Designing a minibinder against a PIN domain-containing protein

The target is a PIN domain-containing protein: MNSLLLDTHAWAWSLTDDKRLSAKAIALIEKAETILVSPISLFEIGQKVRLGKWPEMEPFVGRLAELLQEQGAIAAALTPEVCLAAAKMDWAHRDPFDRLLAATAMQNGMPIISADSIFDELVGNQLWIARFW

The starting binder is: EERRRAFRERRRELRGRVRRLLIRLRIFLLFMRLIEEAVKNAKSPSRKKSLKELLEEYRRYYRRAKKEYREALAEYLADEREAQ

The predicted pose of the binder on its target:
Amino acid sequence: MNSLLLDTHAWAWSLTDDKRLSAKAIALIEKAETILVSPISLFEIGQKVRLGKWPEMEPFVGRLAELLQEQGAIAAALTPEVCLAAAKMDWAHRDPFDRLLAATAMQNGMPIISADSIFDELVGNQLWIARFW
Amino acid sequence: EERRRAFRERRRELRGRVRRLLIRLRIFLLFMRLIEEAVKNAKSPSRKKSLKELLEEYRRYYRRAKKEYREALAEYLADEREAQ
């Protein structure tokens, strides 16, 4: 288990070593060979900044792709297959960002780092690995 | 044999930590640069004040990260001298 997908908040907090990251998340990120971040997370941050919902990220929003590169994280593919899997997933949770992140984790066969326990509803899906926090 | 394996693993861990802390320093420097540009471009005194406060917060983060990096580097270099 050397690869991890970060959800949007986990990624943003990883850039600054924010205290909202759990001790377990920090340890897993430090030990991982590969950290994946979905392009949908950059979109989510940009949208929330535009809507006034994430003002602390406003100075950084124009350079999110550069920050991803400087961190050494890998941009996960946001393919038609991921998008359709997210749309069709048997999961009552409606948030399109969370659905796309879950589908990305499943397609890449890796766990997600996320504080949001809603992902635990996916336990039992054959493609779902785990959520760590 | 087992001691040699543990020694190589410890050195890899120390080197990896030094590298990760250096990357973190570079990210904090980029953040500070971006905030400094935002201060220059702020259109109201209240926005400029809040950005200057954010800049000071990131300067504190950078100083703490630099201390951690220096400590990790010192540990790595001490271990390297013992290997020689």

All structures and binding effects described here come from computation, and none is an experimental finding.

Each step alters the template, the best design so far. In the starting binder's first helix, R24 forms salt bridges with target D17 and E30, and F28 rests on target T16. Is R24E/F28L predicted to be a stronger binder, a weaker one, or unchanged?

A weaker binder, by prediction, with no reliable bound structure. Glutamate probably repels the acidic residues that arginine paired with, though F28L may contribute.

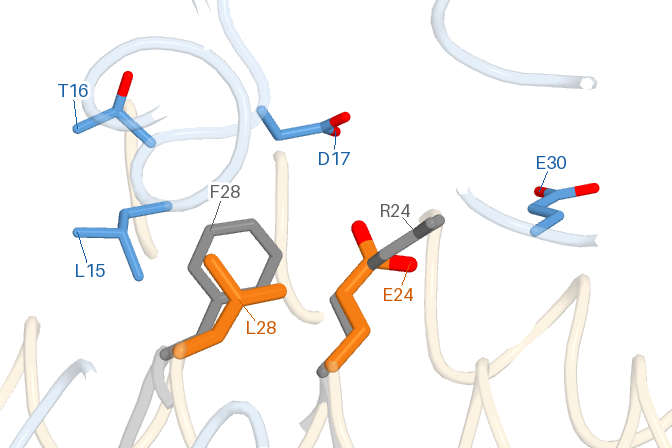
R24E/F28L beside target T16, D17 and E30, with old side chains gray, new ones orange and target residues blue. Throughout, dashed lines are the polar contacts of just the one model drawn; a bond that most other predictions lack is treated as absent in the text.

Binder I27 touches target L15, E70 and Q71, binder L30 touches target E66 and L67, and R47, in the binder's second helix, pairs with target E58. Is I27H/L30I/R47H likely to reinforce the interaction?

No, it is predicted to undermine it. The binder's placement is uncertain, but histidine may be a poor replacement for both nonpolar packing and a charge pair.

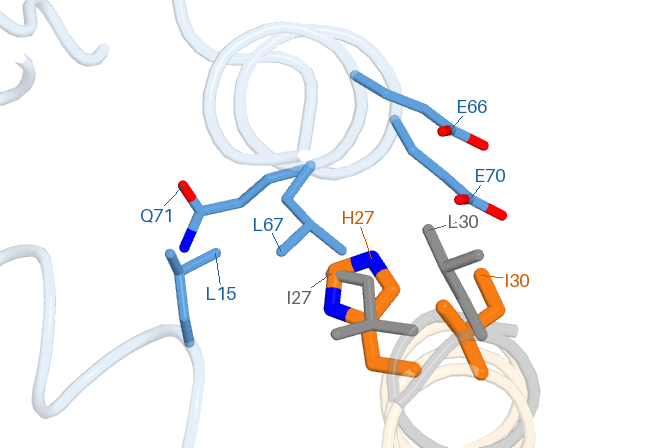
I27H/L30I near target L15, E66, L67, E70 and Q71.

Binder R26 forms a salt bridge with target E70, which binder I27 also touches. Does R26A/I27T reduce predicted binding?

Yes, it reduces predicted binding, and no dependable arrangement emerges. Losing the charge, putting a hydroxyl into a packed site, or both could be responsible.

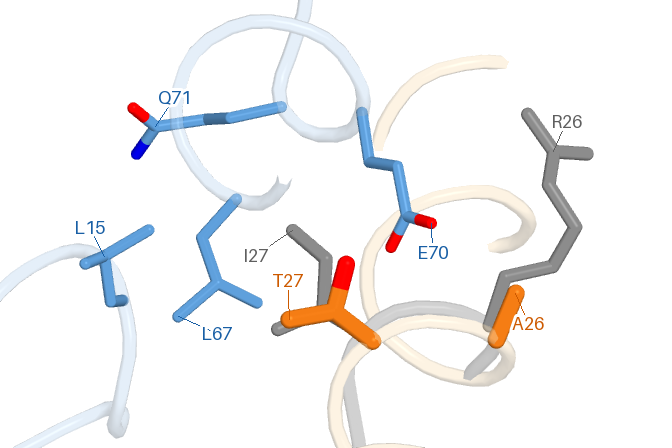
R26A/I27T near target L15, L67, E70 and Q71.

Binder L30 lies against target E66 and L67, while binder L54 grazes target P59. Compared with the template, does L30Q/L54E improve modelled binding?

No, predicted binding declines sharply. The new contacts cannot be established, but both substitutions replace leucine with a polar residue, which is presumably costly to bury.

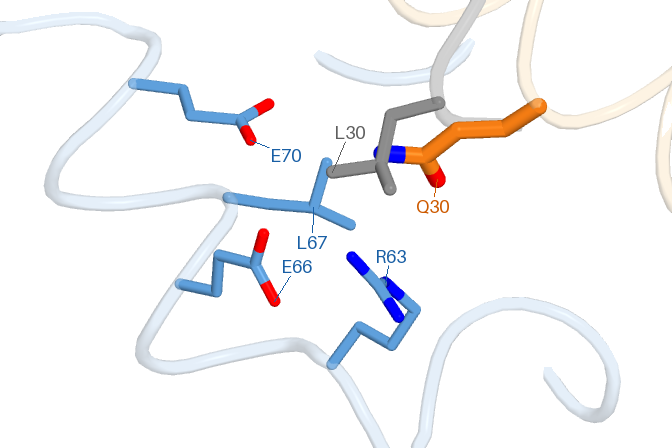
L30Q near target R63, E66, L67 and E70.

Binder L34 sits against target F60 and R63, and binder R47 pairs with target E58. Would L34E/R47N be expected to bind less well than the template?

Yes, much weaker binding is predicted, without a trustworthy complex. A charge beside the target's F60 ring is plausibly unfavorable, and asparagine cannot keep the salt bridge.

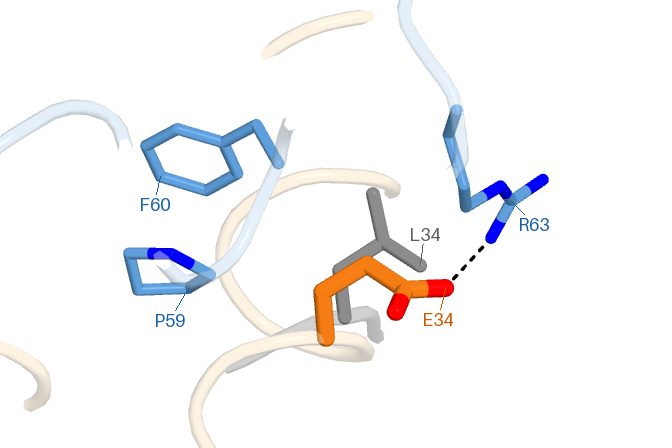
L34E near target P59, F60 and R63.

Binder R20 leans on target E30, and binder Y58 on target T16 and F60. Where does the prediction place R20P/Y58F: stronger, weaker or unchanged?

Weaker, the prediction says, with the binding geometry unresolved. Proline tends to disrupt helices and is the likelier cause, although removal of the tyrosine hydroxyl is not tested alone.

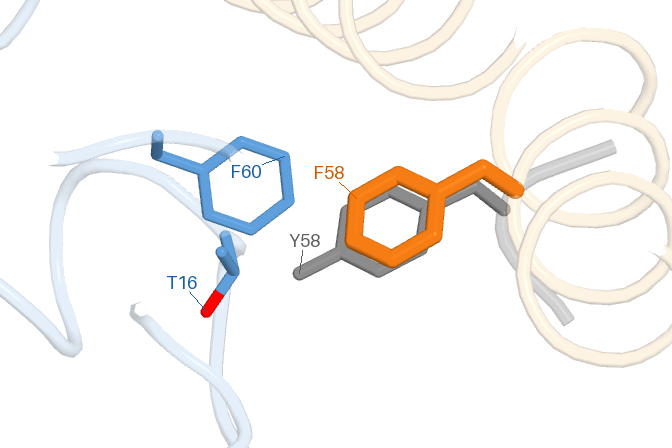
Y58F near target T16 and F60.

Binder L30 contacts target E66 and L67, binder R33 has no lasting contact, and binder L51 just reaches target P59. Is L30F/R33F/L51F likely to reinforce the interaction?

No, it is predicted to stay about as it is, so the template is retained. Binder F30 adds target R63 and E70, F51 settles on target P59, and F28 gains target D17, while F33 stays free. Larger nonpolar residues seem to fit, but extra contacts need not bring a benefit.

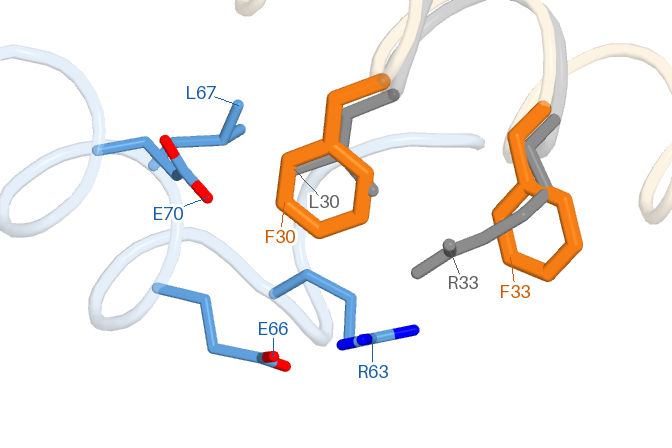
L30F/R33F with target R63, E66, L67 and E70.

Binder L34 touches target F60 and R63, whereas binder R59 has no stable partner on the target. Does L34I/R59K reduce computed binding?

No, it greatly increases predicted binding, and this design becomes the template. Binder I34 keeps the same neighbors and K59 remains unengaged. Elsewhere, binder E37 gains a salt bridge with target R63, and binder R26 packs against target E70. Isoleucine branches closer to the backbone and may seat the helix better, though the two substitutions are not separated.

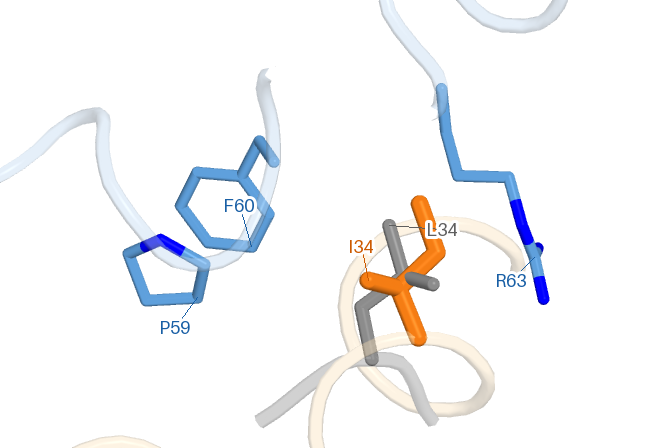
L34I near target P59, F60 and R63.

Binder R20 now touches target E30 and hydrogen bonds to its backbone, while binder I27 meets target L15, E70 and Q71. Does R20F/I27V improve on the template?

Yes, predicted binding improves, and both substitutions carry forward. F20 lies on target I29 and E30, and V27 keeps isoleucine's partners. Binder R17 gains target E30 and binder I34 gains target L67, although binder E68 approaches the like-charged target D17. The ring may supply useful nonpolar surface while valine lets the helix settle closer.

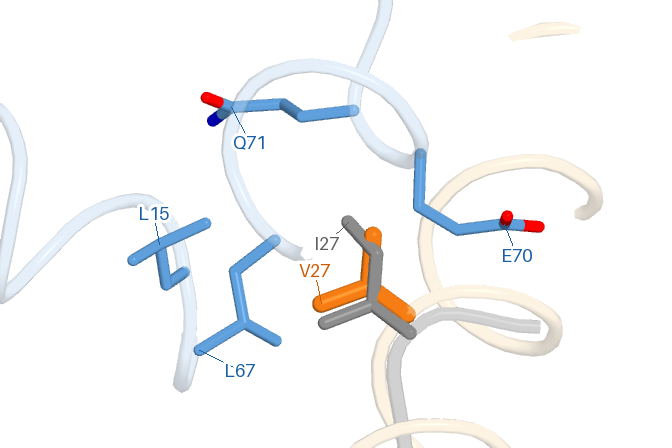
I27V near target L15, L67, E70 and Q71.

Binder R26 and R47 pair with target E70 and E58 respectively, and binder V27 touches target L15, E70 and Q71. Would one expect R26Q/V27T/R47K to bind less well than the template?

Yes, far weaker binding is predicted, and the binder cannot be placed reliably. Threonine is shaped like valine, so its polarity is a suspect, as is the lost charge at position 26.

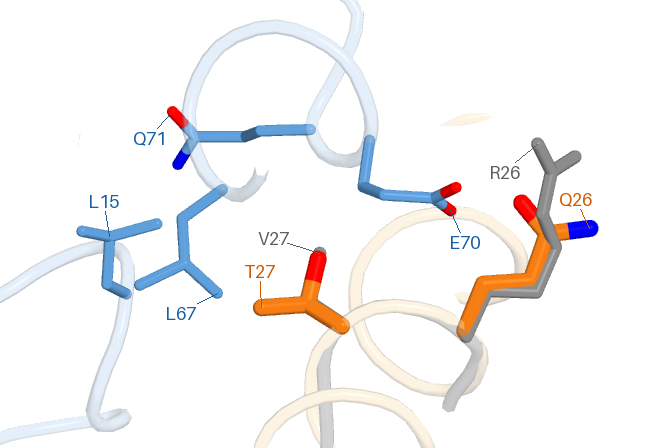
R26Q/V27T near target L15, L67, E70 and Q71.

Binder L30 covers target E66, L67 and E70, and binder F31 nestles among target L15, T16, F60 and L67. Does the prediction sort L30R/F31Y as stronger, weaker or unchanged?

Much weaker in the prediction, which offers no convincing complex. Despite the nearby glutamates, the surface around target L67 probably disfavors burying a charge or a hydroxyl.

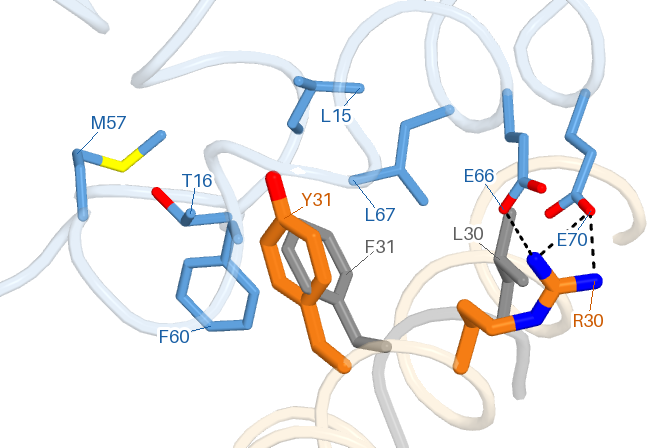
L30R/F31Y near target L15, T16, F60, E66, L67 and E70.

Binder G16 brushes target E30, while binder Y61 and E71 make no persistent contact. Is G16A/Y61K/E71Q likely to reinforce the interaction?

Yes, reinforcement is predicted, and all three join the template. K61 hydrogen bonds to the backbone of target T16, while A16 and Q71 add no contacts. Binder F28 gains target D17 and L51 gains target P59, as Y58 leaves target T16 and E68 moves away from target D17. The new bond, reduced repulsion and alanine's preference for helices could each help.

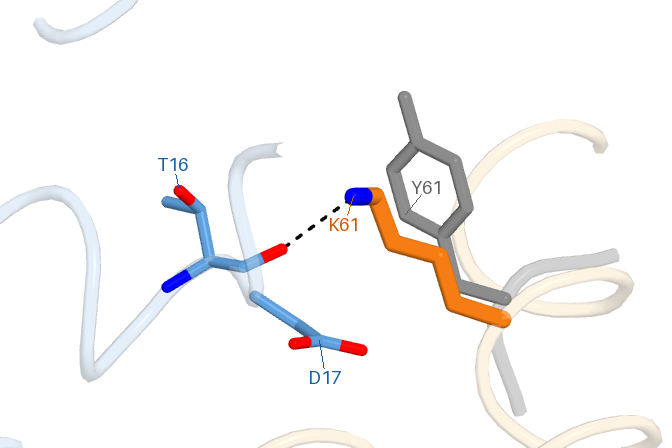
Y61K near target T16 and D17.

Binder F20 now rests on target I26 and E30, F31 on target L15, T16, F60 and L67, and L54 lightly on target P59 and F60. Does F20I/F31I/L54I reduce predicted binding?

Yes, computed binding falls. I20 loses target I26, I31 loses target L15 and T16, and I54 disengages. Binder R17 also lets go of target E30, though Y58 regains target T16. Thinner packing around position 20 may matter, but this step cannot divide the blame.

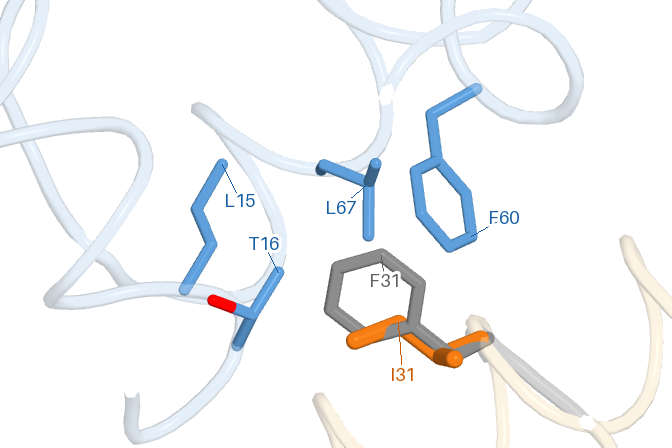
F31I near target L15, T16, F60 and L67.

Binder E1, at the chain's tip, and R8, early in the first helix, have no regular contact with the target. Is E1S/R8K expected to bind better than the template?

No, predicted binding is on a par, and the template stays. Neither new residue engages the target, which probably explains the result.

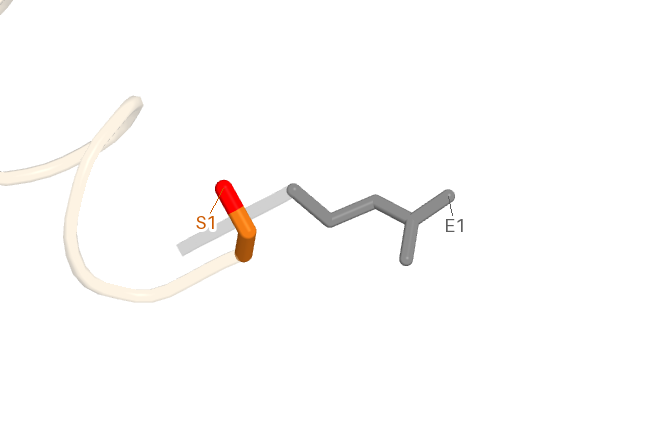
E1S, with no target residue close enough to draw.

Binder R26 lies against target E70, and F31 reaches target L15, T16, F60 and L67. Is R26K/F31I predicted to bind less well than the template?

No, comparable binding is predicted, and the template is kept. K26 still touches target E70, while I31 holds only target F60 and L67. Binder Y58 picks up target T16, perhaps compensating, and L51 loses target P59. Lysine seems an adequate substitute for arginine here.

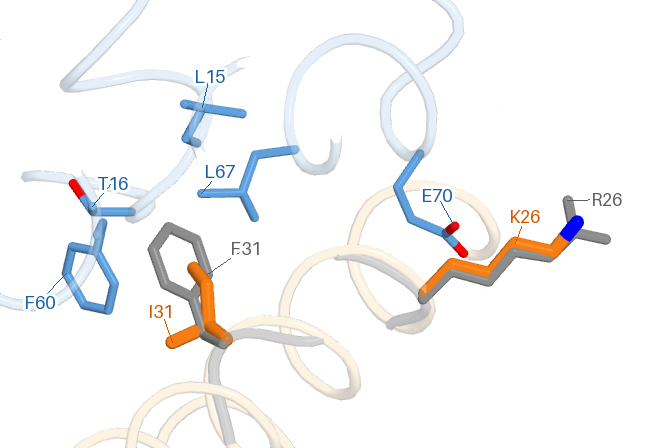
R26K/F31I near target L15, T16, F60, L67 and E70.

Binder F31 occupies that same site, while binder K40 and E53 have no settled target contacts. Is F31I/K40R/E53A expected to be stronger, weaker or unchanged?

Essentially unchanged by prediction, so it is not adopted. R40 and A53 stay unengaged, and binder I31, Y58 and L51 behave as in the previous step. Isoleucine again appears tolerable at 31, suggesting that F20I or L54I caused the earlier decline.

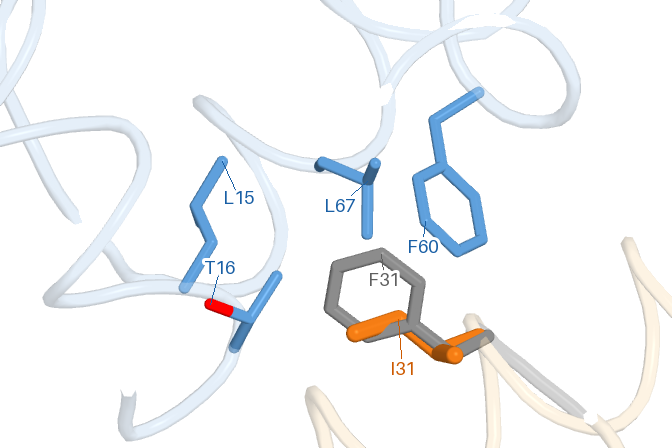
F31I beside target L15, T16, F60 and L67.

Binder F20 touches target I26 and E30, F31 spans target L15, T16, F60 and L67, and I35 meets target F60. Is F20L/F31L/I35M likely to reinforce the interaction?

No, it is predicted to undermine it. L20 loses target I26, and L31 loses target L15 and T16. Binder M35 adds target P59 and Y58 regains target T16, but binder R17, R24 and L51 lose packing. This is another decline with F20 replaced, which hints that its ring matters.

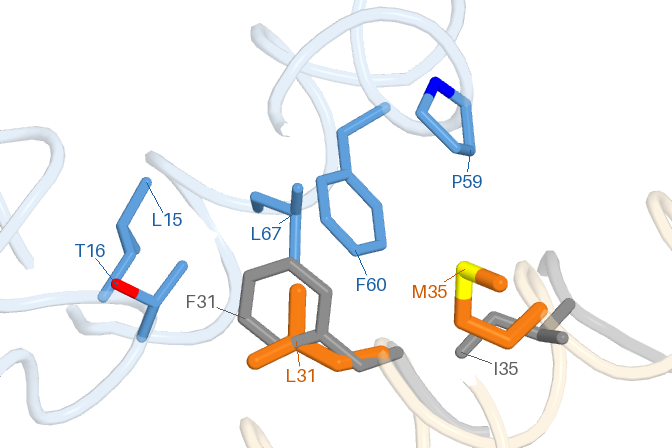
F31L/I35M near target L15, T16, P59, F60 and L67.

Binder V27 now contacts target E70 and Q71, and binder I34 contacts target F60, R63 and L67. Does V27R/I34S reduce modelled binding?

Yes, it greatly reduces predicted binding. R27 touches target L15 and L67 and hydrogen bonds to the L15 backbone, while S34 touches target P59 and F60 and hydrogen bonds to target R63. Binder L30, I35 and A38 gain contacts, but R17, I23 and R26 lose packing. The new bonds probably cannot repay the cost of burying polar groups and shifting the helix.

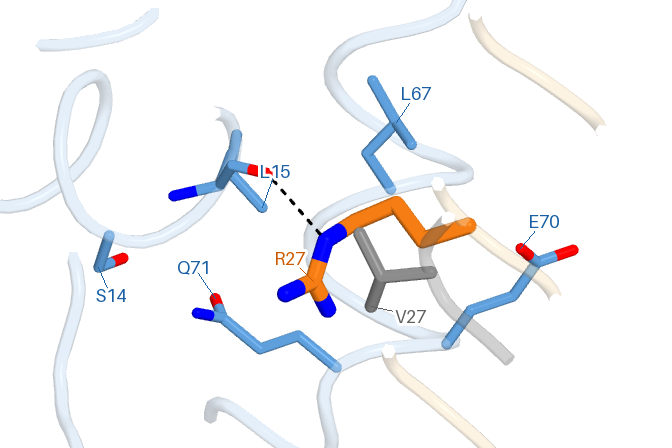
V27R near target S14, L15, L67, E70 and Q71.

The best design carries G16A/R20F/I27V/L34I/R59K/Y61K/E71Q and is predicted to bind far better than the start, with a confidently modelled interface: EERRRAFRERRRELRARVRFLLIRLRVFLLFMRIIEEAVKNAKSPSRKKSLKELLEEYKRKYRRAKKEYRQALAEYLADEREAQ

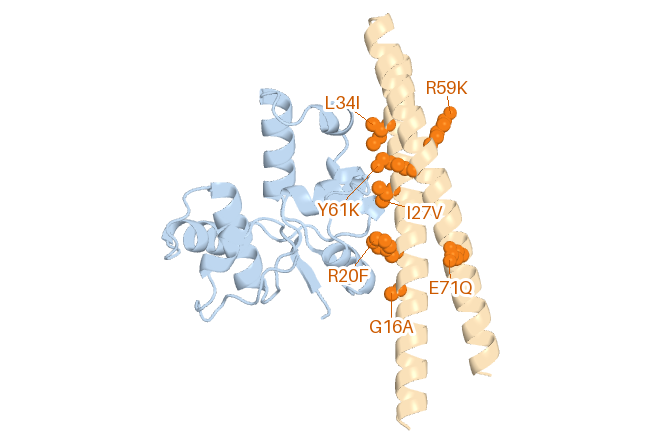
The final complex, with the target pale blue, the binder pale orange and side chains that differ from the start as orange spheres.

The predictions favor a nonpolar face on the binder's first helix, where V27, L30, F31, I34 and I35 cover the surface around target L15, F60, L67 and Q71. Isoleucine at 34, valine at 27 and phenylalanine at 20, near target I26, each accompany gains, although none is tested alone. Position 30 appears to accept phenylalanine, and position 31 isoleucine.

Around that face, the predictions favor complementary charges: binder R17, R24, R26 and R47 near target E30, D17, E70 and E58 respectively, and binder E13 and E37 near target K31 and R63. Binder K61 adds a hydrogen bond to the backbone of target T16. The changes to avoid, judging from combined substitutions, are polar or charged residues at binder positions 27, 30, 31 and 34, proline or a smaller aliphatic residue at 20, and loss of the positive charge at 24, 26 or 47.